Biochemist: The target is a HIRAN domain protein from unclassified Bacteroidales, possibly a single domain of it: MEIRRHFATFYVAGFTYYEGMDCFSELQIGTSLSFQPEQDNPYDPCAVAIYYKERKIGFVPKDYNSFISQLLLLGYSQLFEVKVNQIDGTEHPEQQVRVSVKLRTIEEFLLTQSIEKNNLKEMALNPTSNCK

The starting design is a 65-residue minibinder: QLSLRERLERFGRMLRRMIADFRAEHPDADDDDLDAATKHEARMLLIMQNIYRMLKRAVKIVEAQ

Computed backbone of the complex, before any changes:
Amino acid sequence: MEIRRHFATFYVAGFTYYEGMDCFSELQIGTSLSFQPEQDNPYDPCAVAIYYKERKIGFVPKDYNSFISQLLLLGYSQLFEVKVNQIDGTEHPEQQVRVSVKLRTIEEFLLTQSIEKNNLKEMALNPTSNCK
Amino acid sequence: QLSLRERLERFGRMLRRMIADFRAEHPDADDDDLDAATKHEARMLLIMQNIYRMLKRAVKIVEAQ
């Protein structure tokens, strides 16, 4: 029996303030994105940046960023499958790119874990992150 | 270095702790009478529990190999 895969759908926050417009023509429905925690963000210790390749295109909205940030800090970025599911450059700047976040299947997740040689990020069993 | 099974078990223990901490910070997340903000937190709890179930199944699959 398959475990539910859907996690969240949201617009990329701040899309027009970073490099998103520079790579806009490369983005299409199905484009893979990645998350990067920003623990040193002075305004939000739970901030999670969204990247297309090496280019920062915005942030995960605050409604979702605490949990995602904690999992990323534990080194489990490969748990999430992040893909563009809507693009419209004619919309409001905060509604031009929407993403779907899903959990990888058990088979996909196990494959990513067999590739990793170390736990890349160890926040001991009692993490001390300011993000709650 | 840790085996795949051991890494998955460690992840499961860490997630179980995160779930317990989340419940302590949001004791109303399981209530039927929720406002909109508490409903969001209840959904987050369910998602964490689903990830935990996935990890438990992953451990069993790895153990069977």
């Amino acid at each position: 029996m398959e475990i539910r895969r859907h996690f969240a759908t949201f617009y990329v926050a701040g899309f027009t303030y970073y490099e998103g417009m520079d790579c806009f023509s490369e983005l299409q429905i199905g484009t893979s994105l990645s998350f990067q925690p920003e623990q040193d963000n002075p305004y939000d210790p739970c901030a999670v940046a969204i990247y297309y390749k090496e280019r920062k295109i915005g942030f995960v909205p605050k409604d979702y960023n605490s949990f995602i940030s904690q999992l990323l800090l534990l080194g489990y970025s490969q748990l999430f499958e992040v893909k563009v599911n809507q693009i419209d450059g004619t919309e409001h700047p905060e509604q031009q790119v929407r993403v779907s976040v899903k959990l990888r299947t058990i088979e996909e997740f196990l494959l990513t874990q067999s590739i990793e040689k170390n736990n890349l990020k160890e926040m001991a069993l009692n993490p001390t992150s300011n993000c709650k | 270095q840790l085996s795949l099974r051991e890494r998955l078990e460690r992840f499961g223990r860490m997630l179980r702790r995160m779930i317990a901490d989340f419940r302590a910070e949001h004791p109303d997340a399981d209530d039927d009478d929720l406002d909109a903000a508490t409903k969001h937190e209840a959904r987050m709890l369910l998602i964490m529990q689903n990830i935990y179930r996935m990890l438990k199944r992953a451990v069993k699959i790895v153990e069977a190999q």

Where do they meet?

Structural biologist: Mostly at a hydrophobic patch that includes the target's F67, L71, L74, Y76, L79, I106, F109 and L110. The binder lays two helices across it, the second also reaching target F7, D63 and Y64. All the structures and binding outcomes here are computer predictions, not measurements.

Biochemist: The binder's F11 rests against target L71, Y76 and F109. What does F11L do?

Structural biologist: It is predicted to be harmless, with no real gain, so the start remains the running best. Leucine touches target L74 and Y76, apparently trading one set of hydrophobic contacts for a comparable one.

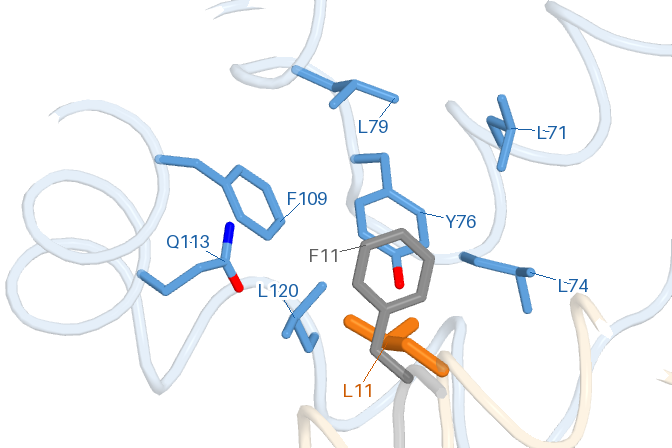
F11L, with the old side chain gray, the new one orange, and target residues including L71, L74, Y76 and F109 blue. Throughout, dashed lines are the polar contacts of just the one model drawn; the discussion ignores those that don't recur across predictions.

Biochemist: And E25Q, where the glutamate only grazes target K132?

Structural biologist: The prediction is essentially unchanged, and the mutation is dropped. Glutamine finds no lasting partner, which suggests a peripheral position.

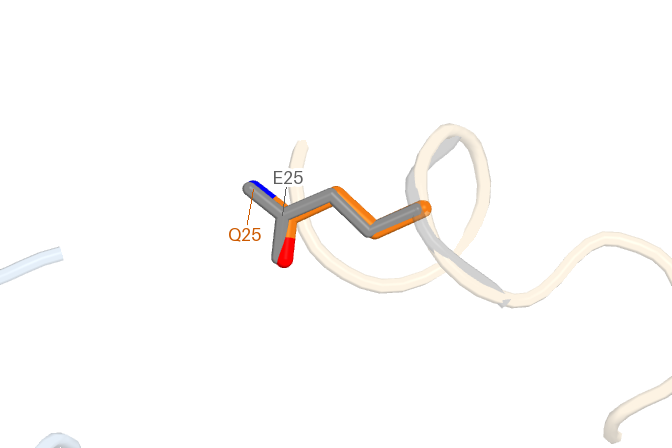
E25Q, with the old binder laid onto the new pose and no target residue near enough to draw.

Biochemist: On the binder's second helix, L55 leans on target F109. What about L55T?

Structural biologist: That is predicted to be very helpful, and it becomes the running best. Threonine hydrogen bonds to target Y76, while binder F11, L15 and I51 gain contacts with target G75, L74 and L71, respectively. A small polar side chain probably satisfies the tyrosine's hydroxyl and lets its neighbours settle closer.

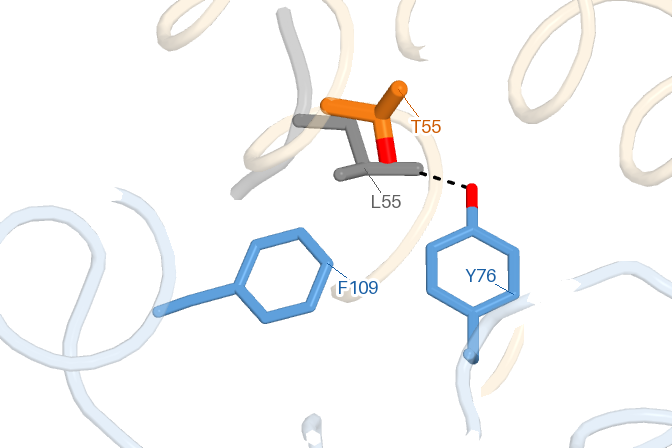
L55T beside target Y76 and F109.

Biochemist: Binder R10 forms a salt bridge with target E122 and touches L125. How does R10N fare?

Structural biologist: It is predicted to be very harmful. The binder can no longer be placed reliably, perhaps because asparagine lacks the length and positive charge to engage that end of the target.

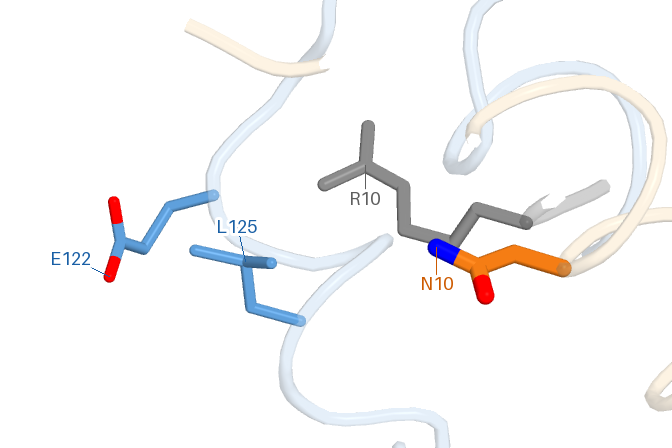
R10N with target E122 and L125.

Biochemist: What about F22Q with R43F? Binder F22 has no stable contact, and R43 hydrogen bonds to the backbone of target F7.

Structural biologist: Together they are predicted to be very harmful, leaving no trustworthy pose. Phenylalanine cannot make arginine's hydrogen bond, and glutamine might loosen the binder's own packing, but neither mutation can be singled out.

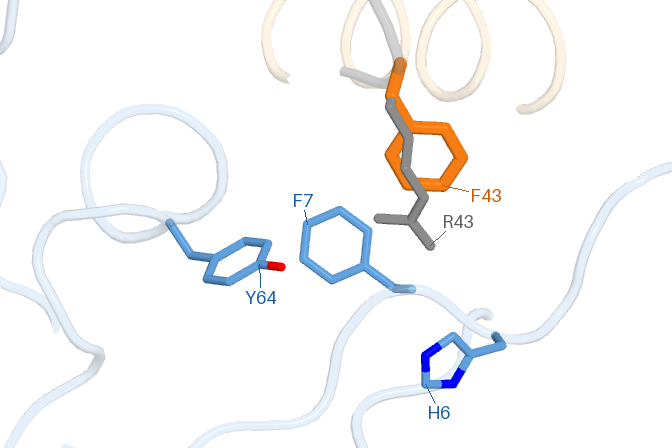
R43F laid onto the earlier pose, near target H6, F7 and Y64.

Biochemist: R7Y with R43I replaces binder arginines that hydrogen bond to the target backbone at Q113 and F7, respectively. What happens?

Structural biologist: The predicted harm is large, and the binder's placement becomes uncertain. Losing either backbone bond could be responsible, as could a poor fit of either new side chain.

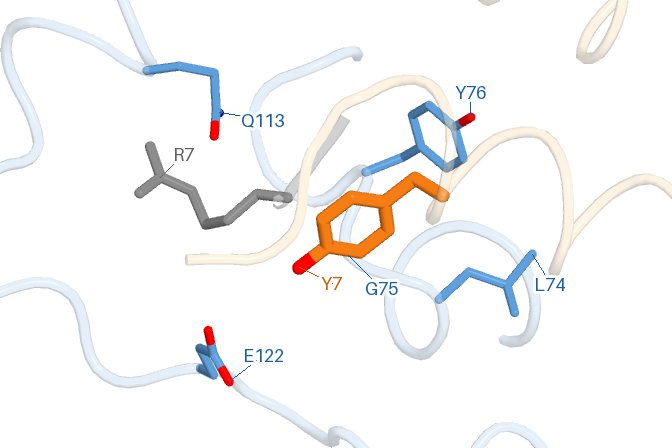
R7Y laid onto the earlier pose, near target L74, G75, Y76 and Q113.

Biochemist: With T55 present, binder F11 touches target G75, Y76 and F109. What does F11L do here?

Structural biologist: Here it is predicted to be helpful, and it joins L55T in the running best. Leucine lies against target L74, G75 and Y76, and binder R7 gains target K117. Only L55T distinguishes this from the earlier F11L variant, so the packing around threonine seems to favor the smaller side chain.

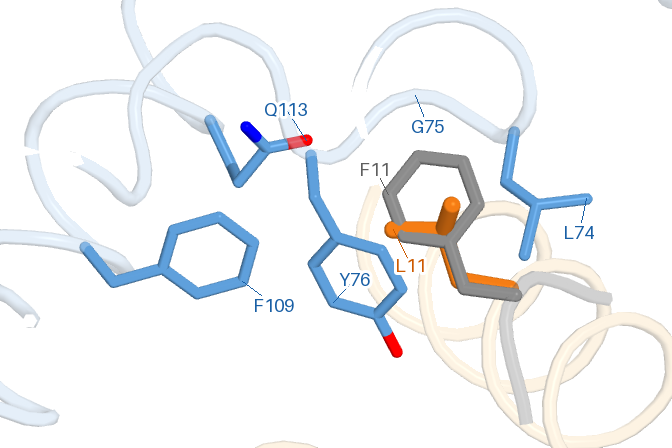
F11L among target L74, G75, Y76 and F109.

Biochemist: Binder L15 sits against target L74 and Y76. What comes of L15V?

Structural biologist: It is predicted to be very harmful. Valine only brushes target L71, and binder L11, F22 and I51 each lose a contact. It is probably too short to span the gap that leucine fills.

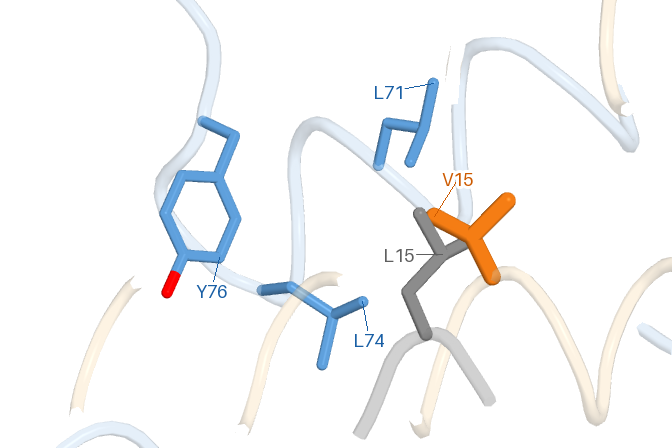
L15V near target L71, L74 and Y76.

Biochemist: And M18K, where methionine contacts target Q70 and L71?

Structural biologist: The mutation is predicted to do great harm, and no dependable pose emerges. Lysine is similarly long, but burying its charge against a largely hydrophobic surface is likely to be costly.

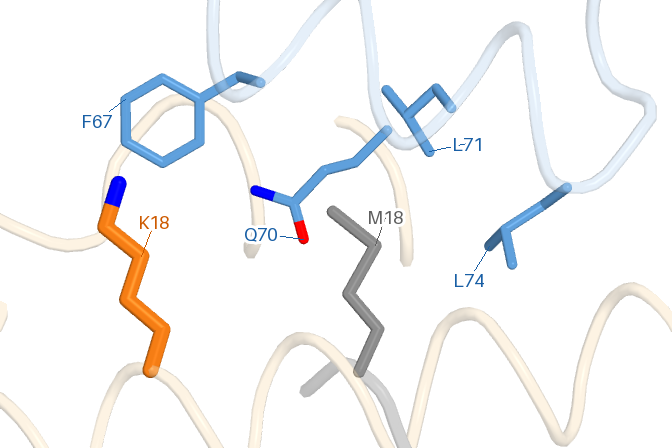
M18K laid onto the earlier pose, beside target F67, Q70, L71 and L74.

Biochemist: What does L15M do in place of the leucine on target L74 and Y76?

Structural biologist: It is predicted to be harmful, though less so than valine. Methionine just skims target L71, and target F67 loses binder F22 while gaining binder I47. Length alone seems insufficient, so leucine's branched tip may matter.

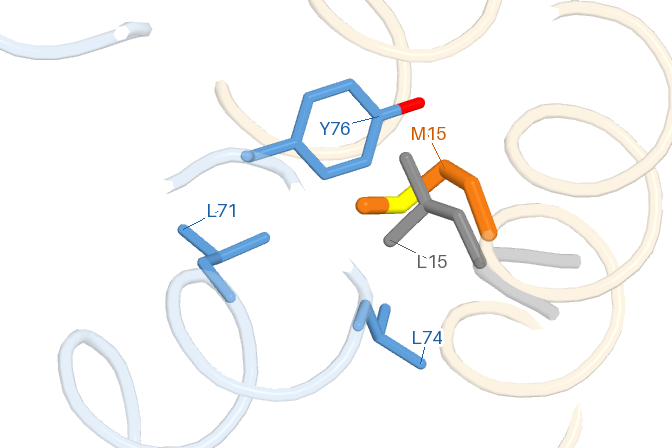
L15M with target L71, L74 and Y76.

Biochemist: Binder H40 lies against target D63 and Y64 and hydrogen bonds to the D63 backbone. What about H40N?

Structural biologist: That variant is predicted to be very harmful. Asparagine hardly reaches target D63, and binder M44 loses target Y64. Although it can form hydrogen bonds, asparagine probably offers too little packing surface here.

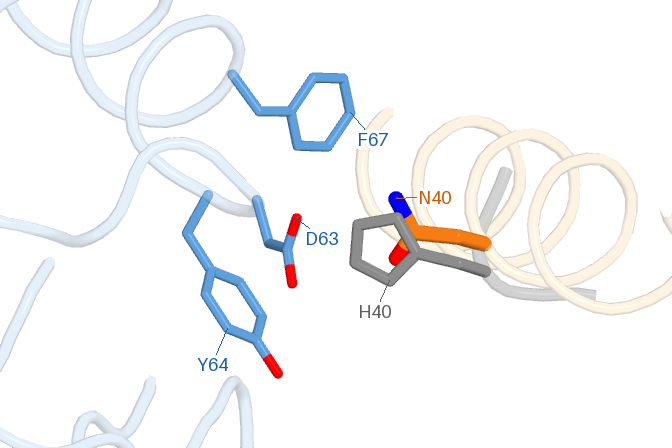
H40N beside target D63, Y64 and F67.

Biochemist: How does L15F fare, swapping the leucine at target L74 and Y76 for an aromatic?

Structural biologist: Very harmful, by the prediction, with no convincing placement of the binder. The rigid ring may be too bulky, so this position appears to select for shape as well as hydrophobicity.

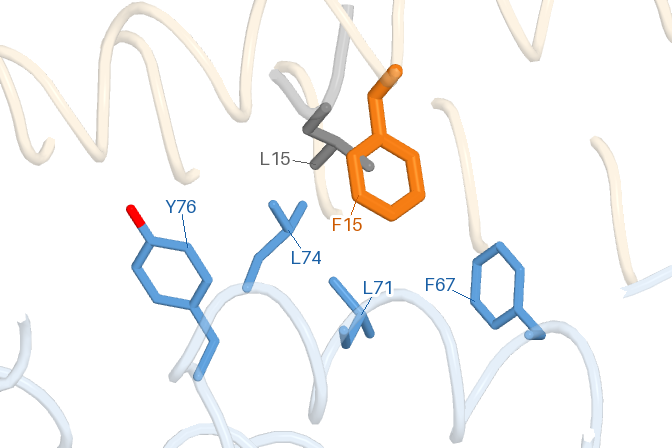
L15F among target F67, L71, L74 and Y76.

Biochemist: Binder A58 faces target I106 and L110. What follows from A58V?

Structural biologist: It is predicted to be very harmful. Valine keeps both partners, but the pose shifts: binder R7 loses target Q113 and K117, and binder L11 loses target G75. The added bulk probably levers the helices out of position.

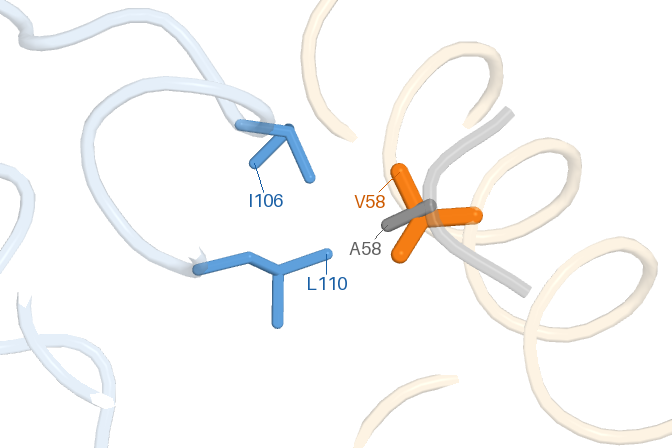
A58V against target I106 and L110.

Biochemist: What about L11F with H26N? Binder L11 touches target L74, G75 and Y76, while H26, in a binder loop, has no regular target partner.

Structural biologist: The pair is predicted to be very harmful. Phenylalanine keeps only target Y76, N26 stays clear, and binder F22, M44 and I61 lose contacts. Undoing F11L presumably accounts for some of this, but H26N may contribute.

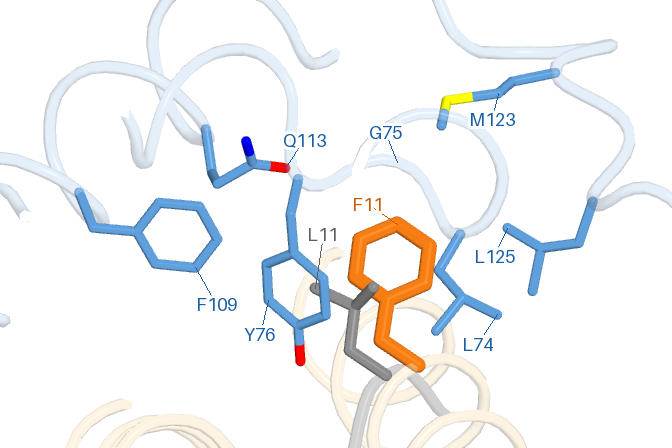
L11F with target L74, G75, Y76 and F109.

Biochemist: And H40M with M44F? The histidine engages target D63 and Y64, and the methionine target Y64 and F67.

Structural biologist: Severe harm is predicted, and the pose is unresolved. The variant removes a hydrogen bond and may crowd the target's aromatic rings, but those effects cannot be separated.

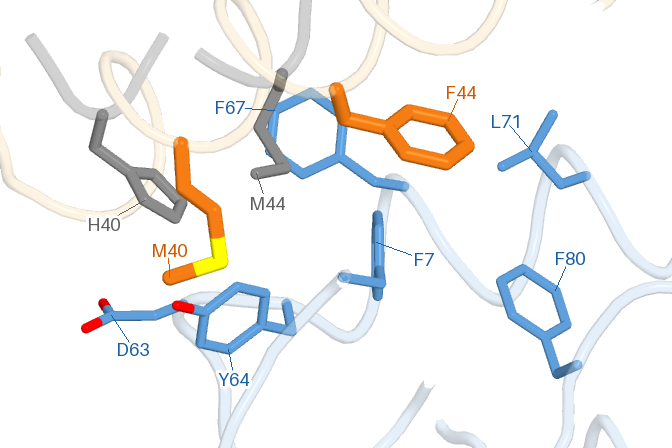
H40M and M44F laid onto the earlier pose, near target F7, D63, Y64 and F67.

Biochemist: In the running best, binder R10 rests on target L125. What does R10E do?

Structural biologist: It is predicted to be harmful. Glutamate makes no persistent contact and, like asparagine, may lack arginine's reach. The contacts don't clearly explain why reversing the charge costs less than R10N, though the backgrounds differ.

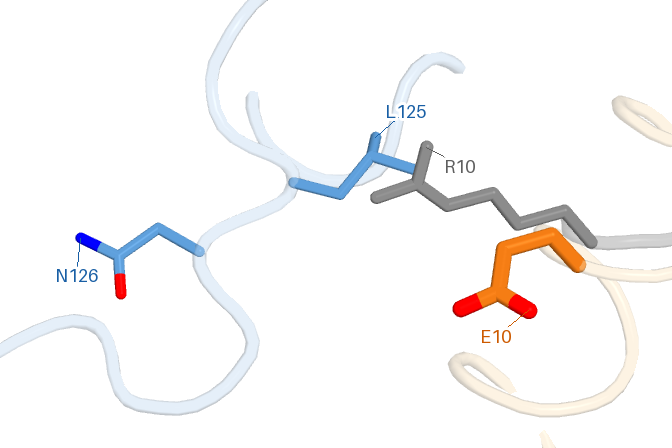
R10E near target L125 and N126.

Biochemist: Binder R7 hydrogen bonds to the backbone of target Q113 and touches K117, whereas binder N50 has no settled contact. What about R7M with N50Y?

Structural biologist: The pair is predicted to be helpful, and both enter the running best. Methionine meets target G75 and Y76, and tyrosine meets target R5 and L103. The pose shifts, bringing binder L4, R10 and M14 onto target F109, L74 and Q70, respectively. Binder L15 leaves target L74 and Y76, and binder L11 leaves target G75. The new packing plausibly outweighs these losses and the missing hydrogen bond, though neither mutation can take the credit alone.

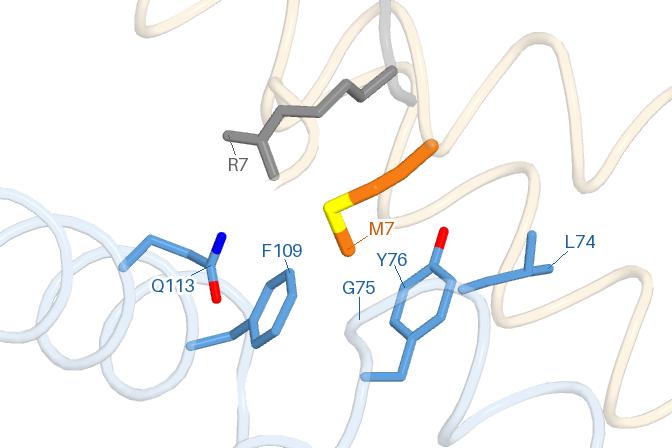
R7M, with the old binder laid onto the new pose, near target L74, G75, Y76, F109 and Q113.

Biochemist: Binder H40 still contacts target D63 and Y64, with its hydrogen bond to the backbone. How does H40I fare?

Structural biologist: It is predicted to be harmless but no better, so histidine stays. Isoleucine touches both target residues without the hydrogen bond, and binder E41 gains target F67. Set beside H40N, this suggests that packing matters more than the bond, at least in this background.

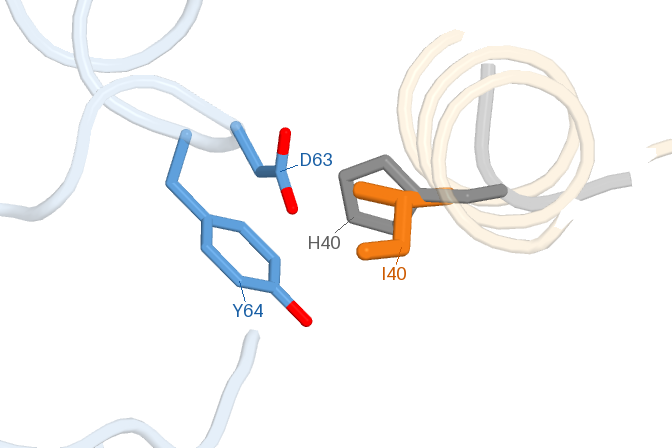
H40I beside target D63 and Y64.

Biochemist: Binder M18 now lies on target F67. What about M18E?

Structural biologist: It is predicted to be very harmful, yielding no reliable pose. Since lysine also fares badly, the likely problem is burying a charge of either sign.

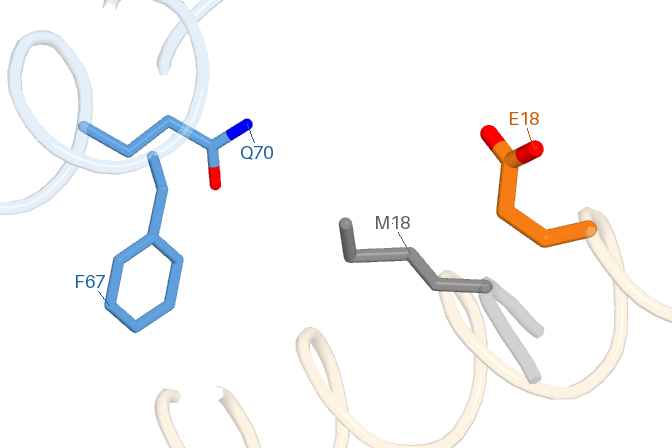
M18E near target F67 and Q70.

Biochemist: Which design comes out best overall?

Structural biologist: The one carrying R7M, F11L, N50Y and L55T, which has a confidently modelled interface and is predicted to bind far better than the start: QLSLREMLERLGRMLRRMIADFRAEHPDADDDDLDAATKHEARMLLIMQYIYRMTKRAVKIVEAQ

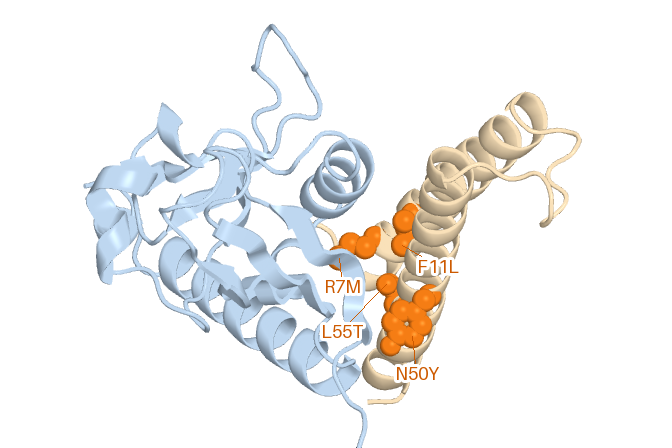
The final complex, with the target pale blue, the binder pale orange and the side chains that differ from the start as orange spheres.

Biochemist: So what does this target want from a binder?

Structural biologist: The predictions favor a closely fitted hydrophobic face with a few polar anchors. On the first helix, binder M7, L11, M14 and M18 cover the target from F67 to Y76. On the second, binder M44, I47, M48, I51 and M54 extend the nonpolar surface, though none is tested alone, and Y50, favored together with M7, reaches target R5 and L103.

The clearest gain comes from a small hydrogen-bonding threonine at binder position 55, facing target Y76, after which leucine is preferred to phenylalanine at 11. Binder position 40 accepts histidine or isoleucine against target D63 and Y64. The predictions also favor keeping the binder's R10, L15 and small A58, and possibly R43, which is only changed alongside other mutations. They disfavor a charge at 18, asparagine at 40, asparagine or glutamate at 10, valine at 58, and valine, methionine or phenylalanine at 15. Even on this oily surface, fit appears to count for more than added hydrophobic bulk.